A phenylalanine, the only aromatic residue in the binding site, sat among methionine, leucine and alanine side chains, with lysines close by. The site belonged to the target, a bacterial cytochrome c domain-containing protein, and the binder was a helical miniprotein of 79 residues.

Target sequence: MLTKTAWAIVLGLGVMAYAPISFAAEGSGKANYDKLCASCHAADGKGNPAMTKAFGEKALNIVSKETAAKKDDEMLKVIVDGRGKMPASGKSLSKQEQTQVLQYMRSLAK

Starting binder: SAAERFEREMRAELADFFPPDELPDDIRAKLEIFVQIYAAIENDPDIEDPEERREALRIVREVLKEILRKSIAKELANQ

Every structure and every effect on binding described here came from computation, with outcomes judged by an interface score rather than by experiment.

The binder met the target with its second and third helices. Each variant was made from, and compared with, the template, meaning the best design up to that point. All changes were in the binder.

## Variant 1: Asp25Trp

Asp25, in helix 2, formed a salt bridge with target Lys35. With tryptophan in its place, predicted affinity decreased sharply, and the complex could not be modelled with confidence. A bulky, neutral ring cannot pair with lysine as a carboxylate does, so both the lost charge and the added size may have mattered.

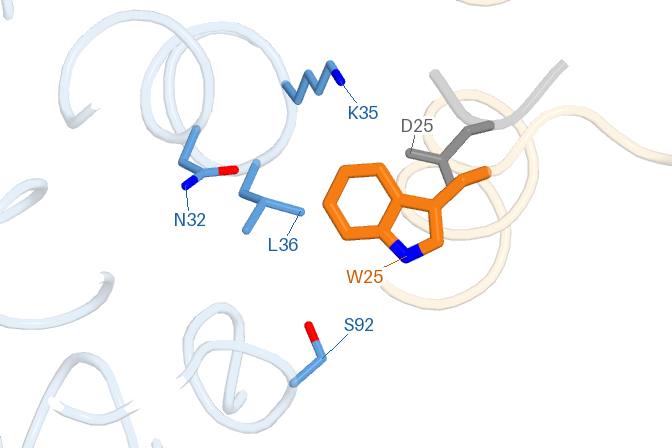
Asp25Trp near target Asn32, Lys35 and Leu36, with the old side chain in gray, the new one in orange and target residues in blue. These views use one predicted model apiece and draw its polar contacts as dashes; the description keeps to bonds found in a majority of the models.

## Variant 2: Ile41Val

Ile41, further along helix 2, lay against target Phe55 and Lys85. Shortening it to valine was computed to be favorable, and this variant became the template. Val41 kept the contact with Phe55 but no longer reached Lys85. Valine retains isoleucine's branched, nonpolar shape with one carbon fewer, which may have fitted more comfortably beside the ring.

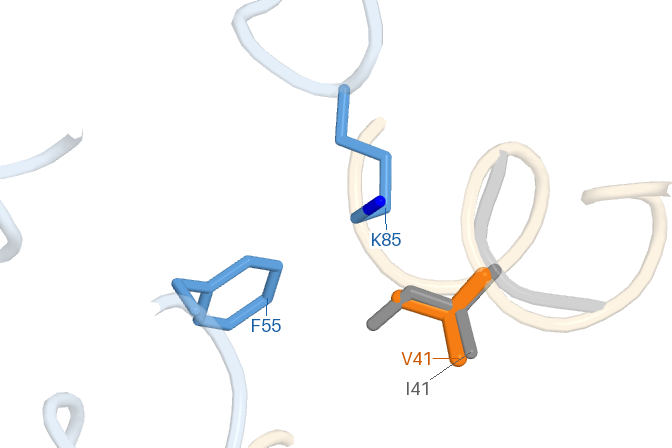
Ile41Val beside target Phe55 and Lys85.

## Variant 3: Lys30Phe + Ala56Glu + Ile59Val

Lys30, in helix 2, only grazed target Asp34, Lys35 and Ser39. In helix 3, Ala56 rested on target Ala54, and Ile59 on Met51, Lys53 and Ala54. The three changes together ranked far lower than the template. No reliable binding arrangement emerged. Burying a carboxylate against Ala54 could have been costly, as could trimming Ile59 or losing the lysine, but the effects could not be separated.

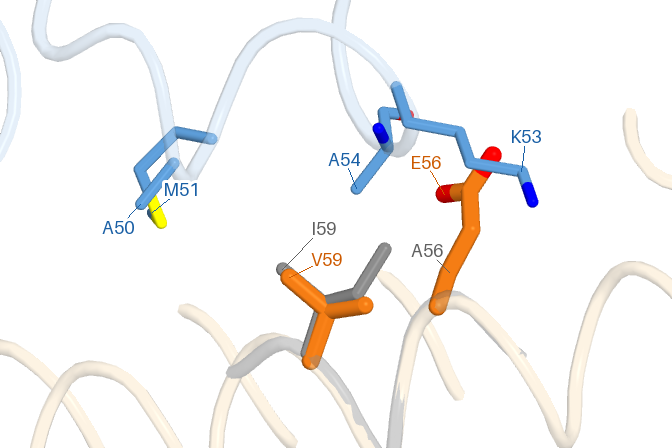
Ile59Val and Ala56Glu, laid onto the template's pose, near target Ala50, Met51, Lys53 and Ala54.

## Variant 4: Ile33Leu + Phe34Met + Val41Ala

These three helix 2 residues all touched the target: Ile33 at Leu36, Phe34 at Ser39, Cys40 and Met51, and Val41 at Phe55. Predicted binding was greatly reduced, and the binder's placement became uncertain. All the replacements were nonpolar, which suggests that shape and volume mattered as well as hydrophobicity, though no single change could be blamed.

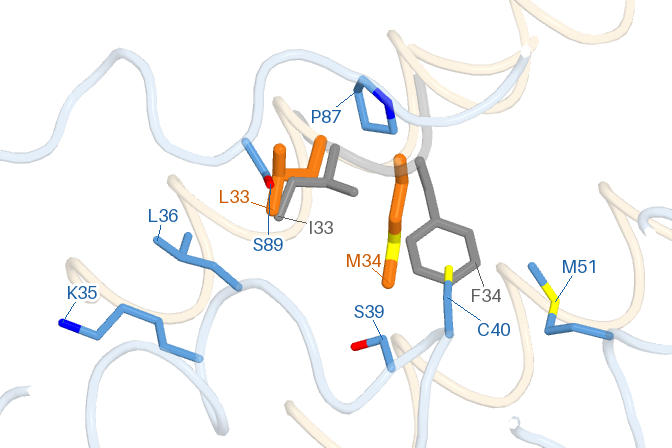
Ile33Leu and Phe34Met among target Lys35, Leu36, Ser39, Cys40, Met51 and Pro87.

## Variant 5: Ile37Leu

Ile37, in helix 2, sat between target Phe55 and Pro87. The leucine variant was superior by the score and became the new template. Leu37 stayed on Phe55 and exchanged Pro87 for Lys85, while binder Ile59 lost touch with target Met51. Leucine branches further from the backbone, perhaps letting it settle better against the ring and the hydrocarbon stem of the lysine.

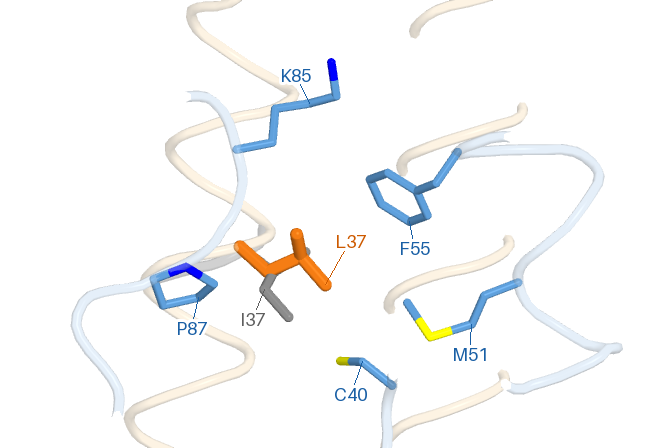
Ile37Leu with target Met51, Phe55, Lys85 and Pro87.

## Variant 6: Arg5Asp + Leu37Ile + Leu64Phe

Arg5 in helix 1 and Leu64 in helix 3 had no consistent target partner, whereas Leu37 contacted Phe55 and Lys85. This combination ranked lower. Ile37 returned to target Phe55 and Pro87, Ile59 regained Met51, and Asp5 and Phe64 stayed clear of the target. Undoing the previous change plausibly explained the drop, although the other two could have affected the binder's own fold.

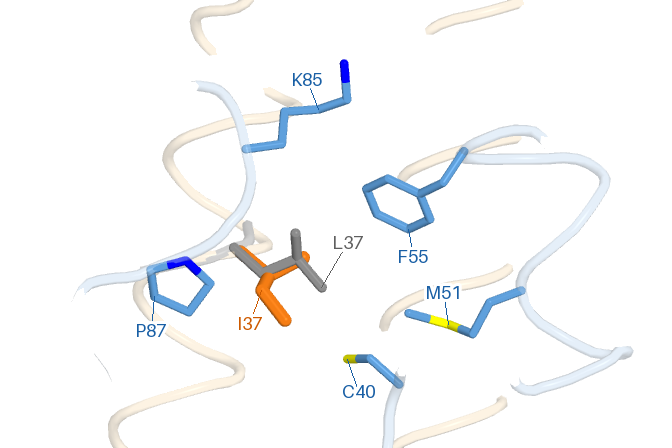
Leu37Ile with target Met51, Phe55, Lys85 and Pro87.

## Variant 7: Asp25Gln

Here glutamine replaced the aspartate that paired with target Lys35. Predicted affinity decreased, and Gln25 merely brushed the lysine. Since a modest polar side chain fell short, as tryptophan had, the negative charge itself probably contributed at this position.

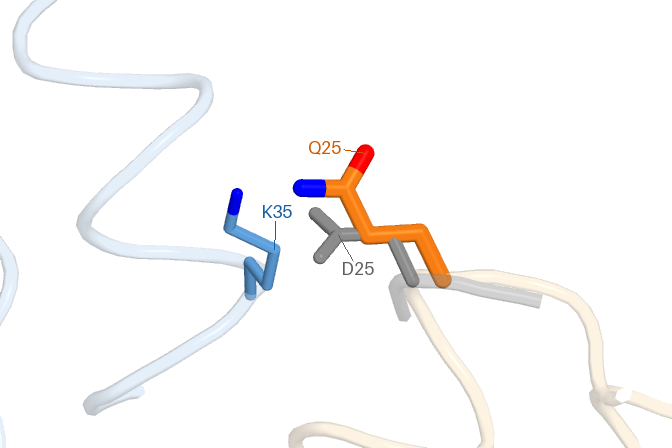
Asp25Gln beside target Lys35.

## Variant 8: Leu37His

Histidine took the place of the leucine lying on target Phe55 and Lys85. The change was computed to be strongly unfavorable. His37 kept both partners, and there were even new contacts, from binder Ile47 to Lys85 and from Ala56 to Phe55. The likely cost lay in the chemistry: a polar ring among nonpolar groups gives up water without necessarily finding replacement hydrogen bonds.

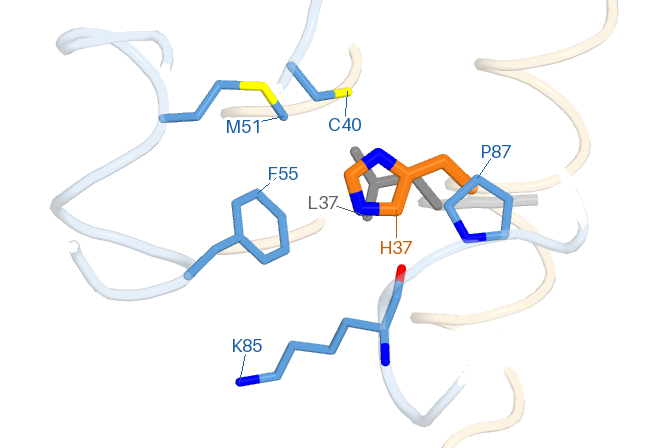
Leu37His with target Met51, Phe55, Lys85 and Pro87.

## Variant 9: Glu22Gln

Glu22 lay in a binder loop and made no lasting contact with the target. Converting it to glutamine left predicted binding essentially unchanged, so the template was kept. Gln22 also stayed out of the interface. Unlike the charge on Asp25, this one had no target partner to lose.

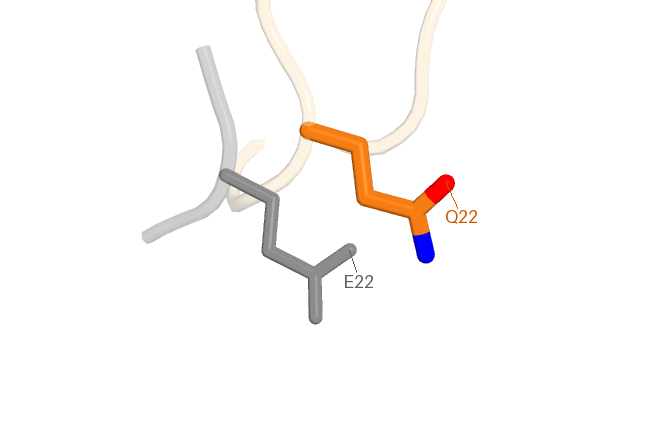
Glu22Gln, with no target residue close enough to be drawn.

## Variant 10: Glu42Ala

Glu42 followed Val41 in helix 2 but did not engage the target. The alanine variant ranked about level with the template and was not adopted. Ala42 made no steady contact either. Consecutive helix residues point in different directions, which probably explained this tolerance right beside an interface position.

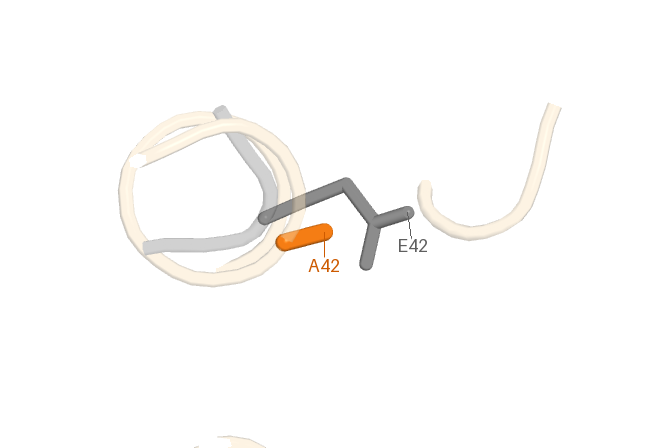
Glu42Ala, with no target residue near enough to appear.

## Variant 11: Val60Ile

Val60 reached target Phe55 from helix 3. Enlarging it to isoleucine made little difference to predicted affinity, and valine was retained. Ile60 still touched Phe55, and binder Ile59 recovered its contact with Met51. There seemed to be room for an extra carbon on this side of the ring, but no reward for it.

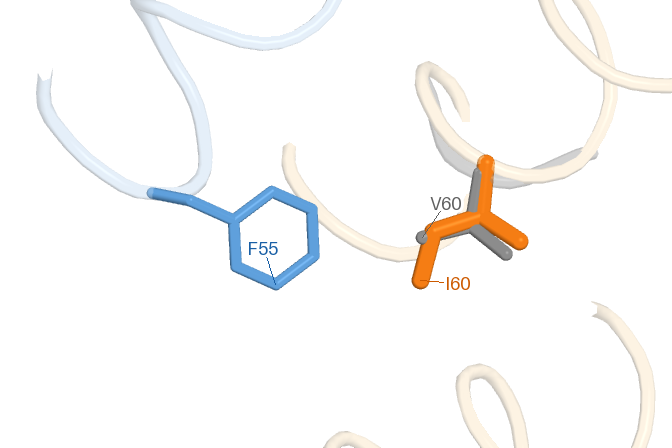
Val60Ile against target Phe55.

## Variant 12: Gln36Lys

Gln36, in helix 2, leaned on target Pro87. Lysine in its place was computed to be roughly neutral and was not carried forward. Lys36 made the same contact, probably because either side chain could lay its methylene groups on the proline while leaving its polar tip in water.

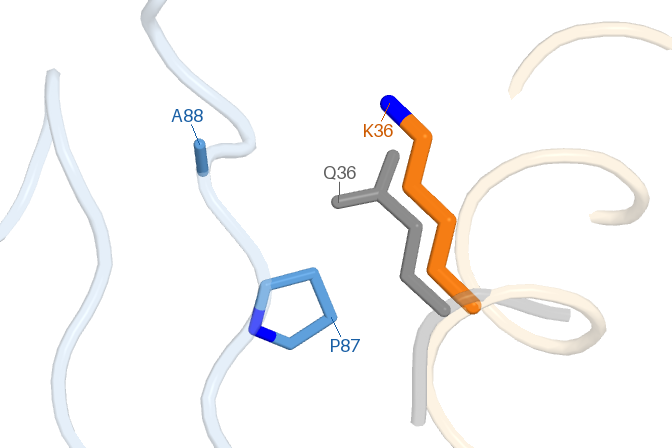
Gln36Lys near target Pro87 and Ala88.

## Variant 13: Val41Trp

Val41, whose only target partner was Phe55, was exchanged for the largest aromatic side chain. The variant was far inferior by the score. Trp41 spread across target Ala54, Phe55 and Lys85, and binder Asp44 pressed against Lys85. However, binder Val60 came away from Phe55, and the salt bridge from binder Glu55 to target Lys53 broke. The indole probably acted as a wedge that displaced helix 3.

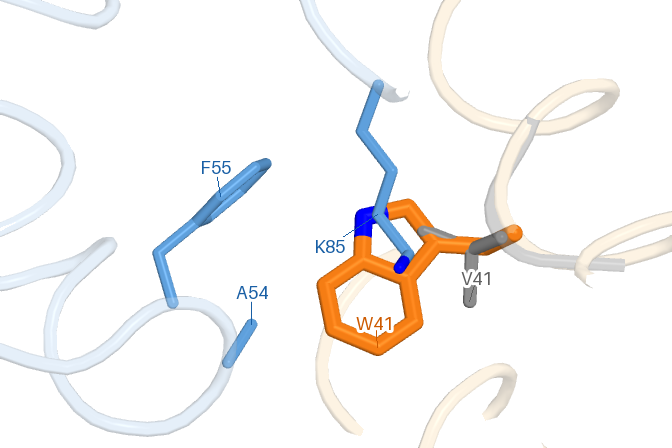
Val41Trp with target Ala54, Phe55 and Lys85.

## Variant 14: Leu37Ile + Ala56Lys + Ile67Val

In the template, Leu37 contacted target Phe55 and Lys85, Ala56 only just reached Ala54, and Ile67, in helix 3, rested on Ser39. Predicted affinity increased, and all three changes entered the template.

Lys56 formed a hydrogen bond to the backbone of target Ala54, Ile37 touched only Pro87, and Val67 stayed on Ser39. The surrounding interface also shifted. Binder Val41 and Asp44 gained packing against Lys85, Ile59 moved from Lys53 to Ala50, Val63 left Ala50, and the salt bridge from binder Glu55 to Lys53 was lost. The new hydrogen bond was a plausible contributor, especially as isoleucine at 37 had earlier ranked below leucine, but neither Ala56Lys nor Ile67Val was tested alone.

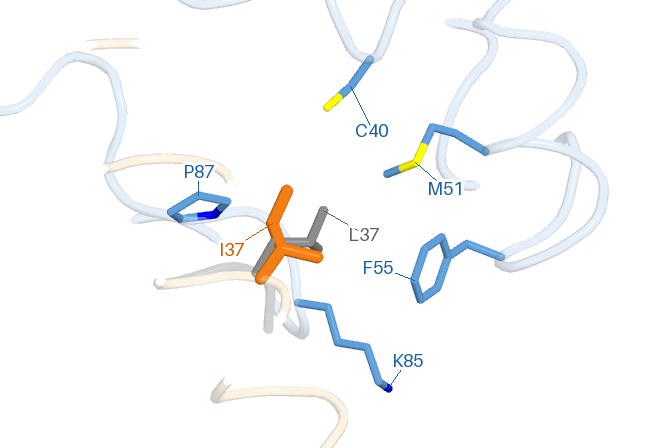
Leu37Ile with target Cys40, Met51, Phe55, Lys85 and Pro87.

## Variant 15: Phe34Asn + Val41Leu + Ile59Pro

At this point Phe34 covered target Ser39 and Cys40, Val41 touched Phe55 and Lys85, and Ile59 lay on Ala50 and Ala54. The triple variant ranked much lower and yielded no dependable model of the complex. Each change carried a possible cost: asparagine removed a broad nonpolar face, leucine added bulk beside Phe55, and proline tends to disrupt a helix. Their individual shares remained unknown.

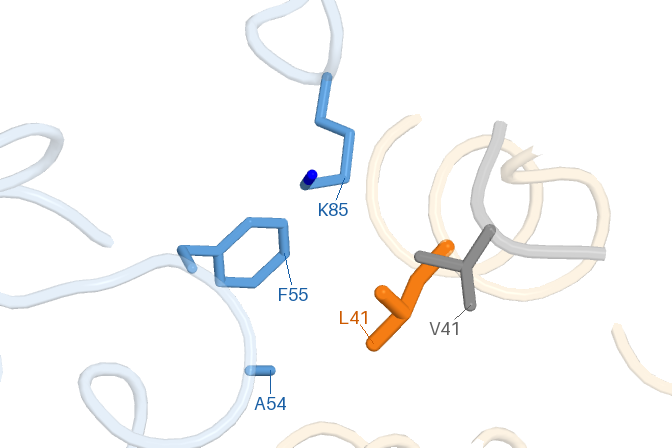
Val41Leu near target Ala54, Phe55 and Lys85.

## Variant 16: Val41Asp

Aspartate replaced the valine that lay against target Phe55 and Lys85. Predicted binding was severely reduced, and the binder could not be placed with any certainty. Although Lys85 offered a positive charge nearby, pressing a carboxylate against a phenyl ring probably cost more than any pairing could repay.

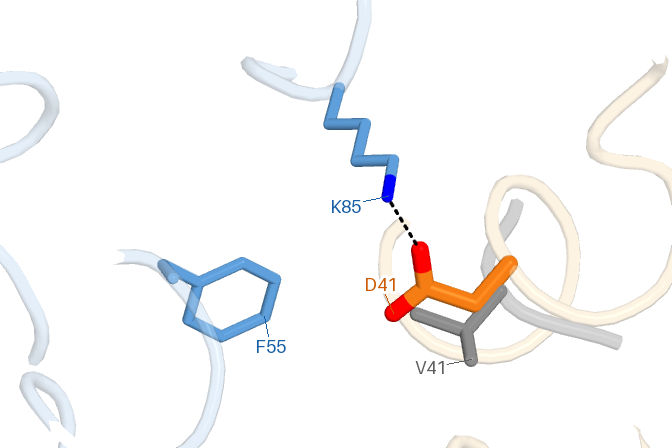
Val41Asp beside target Phe55 and Lys85.

## The final design and the target's preferences

The best design overall was variant 14: SAAERFEREMRAELADFFPPDELPDDIRAKLEIFVQIYAAVENDPDIEDPEERREKLRIVREVLKEVLRKSIAKELANQ

It differed from the start by Ile41Val + Ala56Lys + Ile67Val, position 37 having returned to isoleucine. It ranked far higher than the starting binder, and its interface was predicted with confidence.

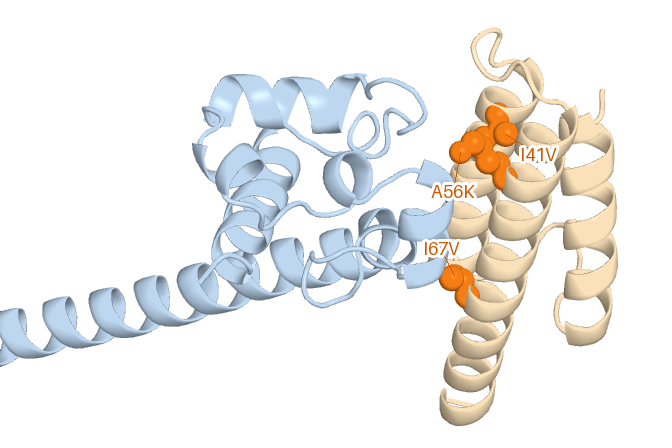
The whole final complex, with the target in pale blue, the binder in pale orange and side chains that differ from the start as orange spheres.

The predictions favored compact, branched, nonpolar side chains around target Phe55. Valine did best at binder position 41, and valine or isoleucine served equally at 60. Position 37 suited an aliphatic residue, with leucine ahead in the direct comparison and isoleucine workable in the final combination. Binder Ile33 on target Leu36, Phe34 on Ser39 and Cys40, Ile59 on Ala50 and Ala54, Val63 on Met51 and Val67 on Ser39 completed the main packing, though none was tested singly.

Among polar contacts, the predictions favored an acidic residue at 25 facing target Lys35. The final model also paired binder Asp44 with Lys85 and used lysines for backbone hydrogen bonds, Lys30 to target Asp34 and Lys35, and Lys56 to Ala54. Positions 22, 36 and 42 tolerated the replacements tried. The changes to avoid, by these predictions, were neutralizing Asp25, putting a polar ring at 37, and placing a large or charged side chain at 41 against Phe55.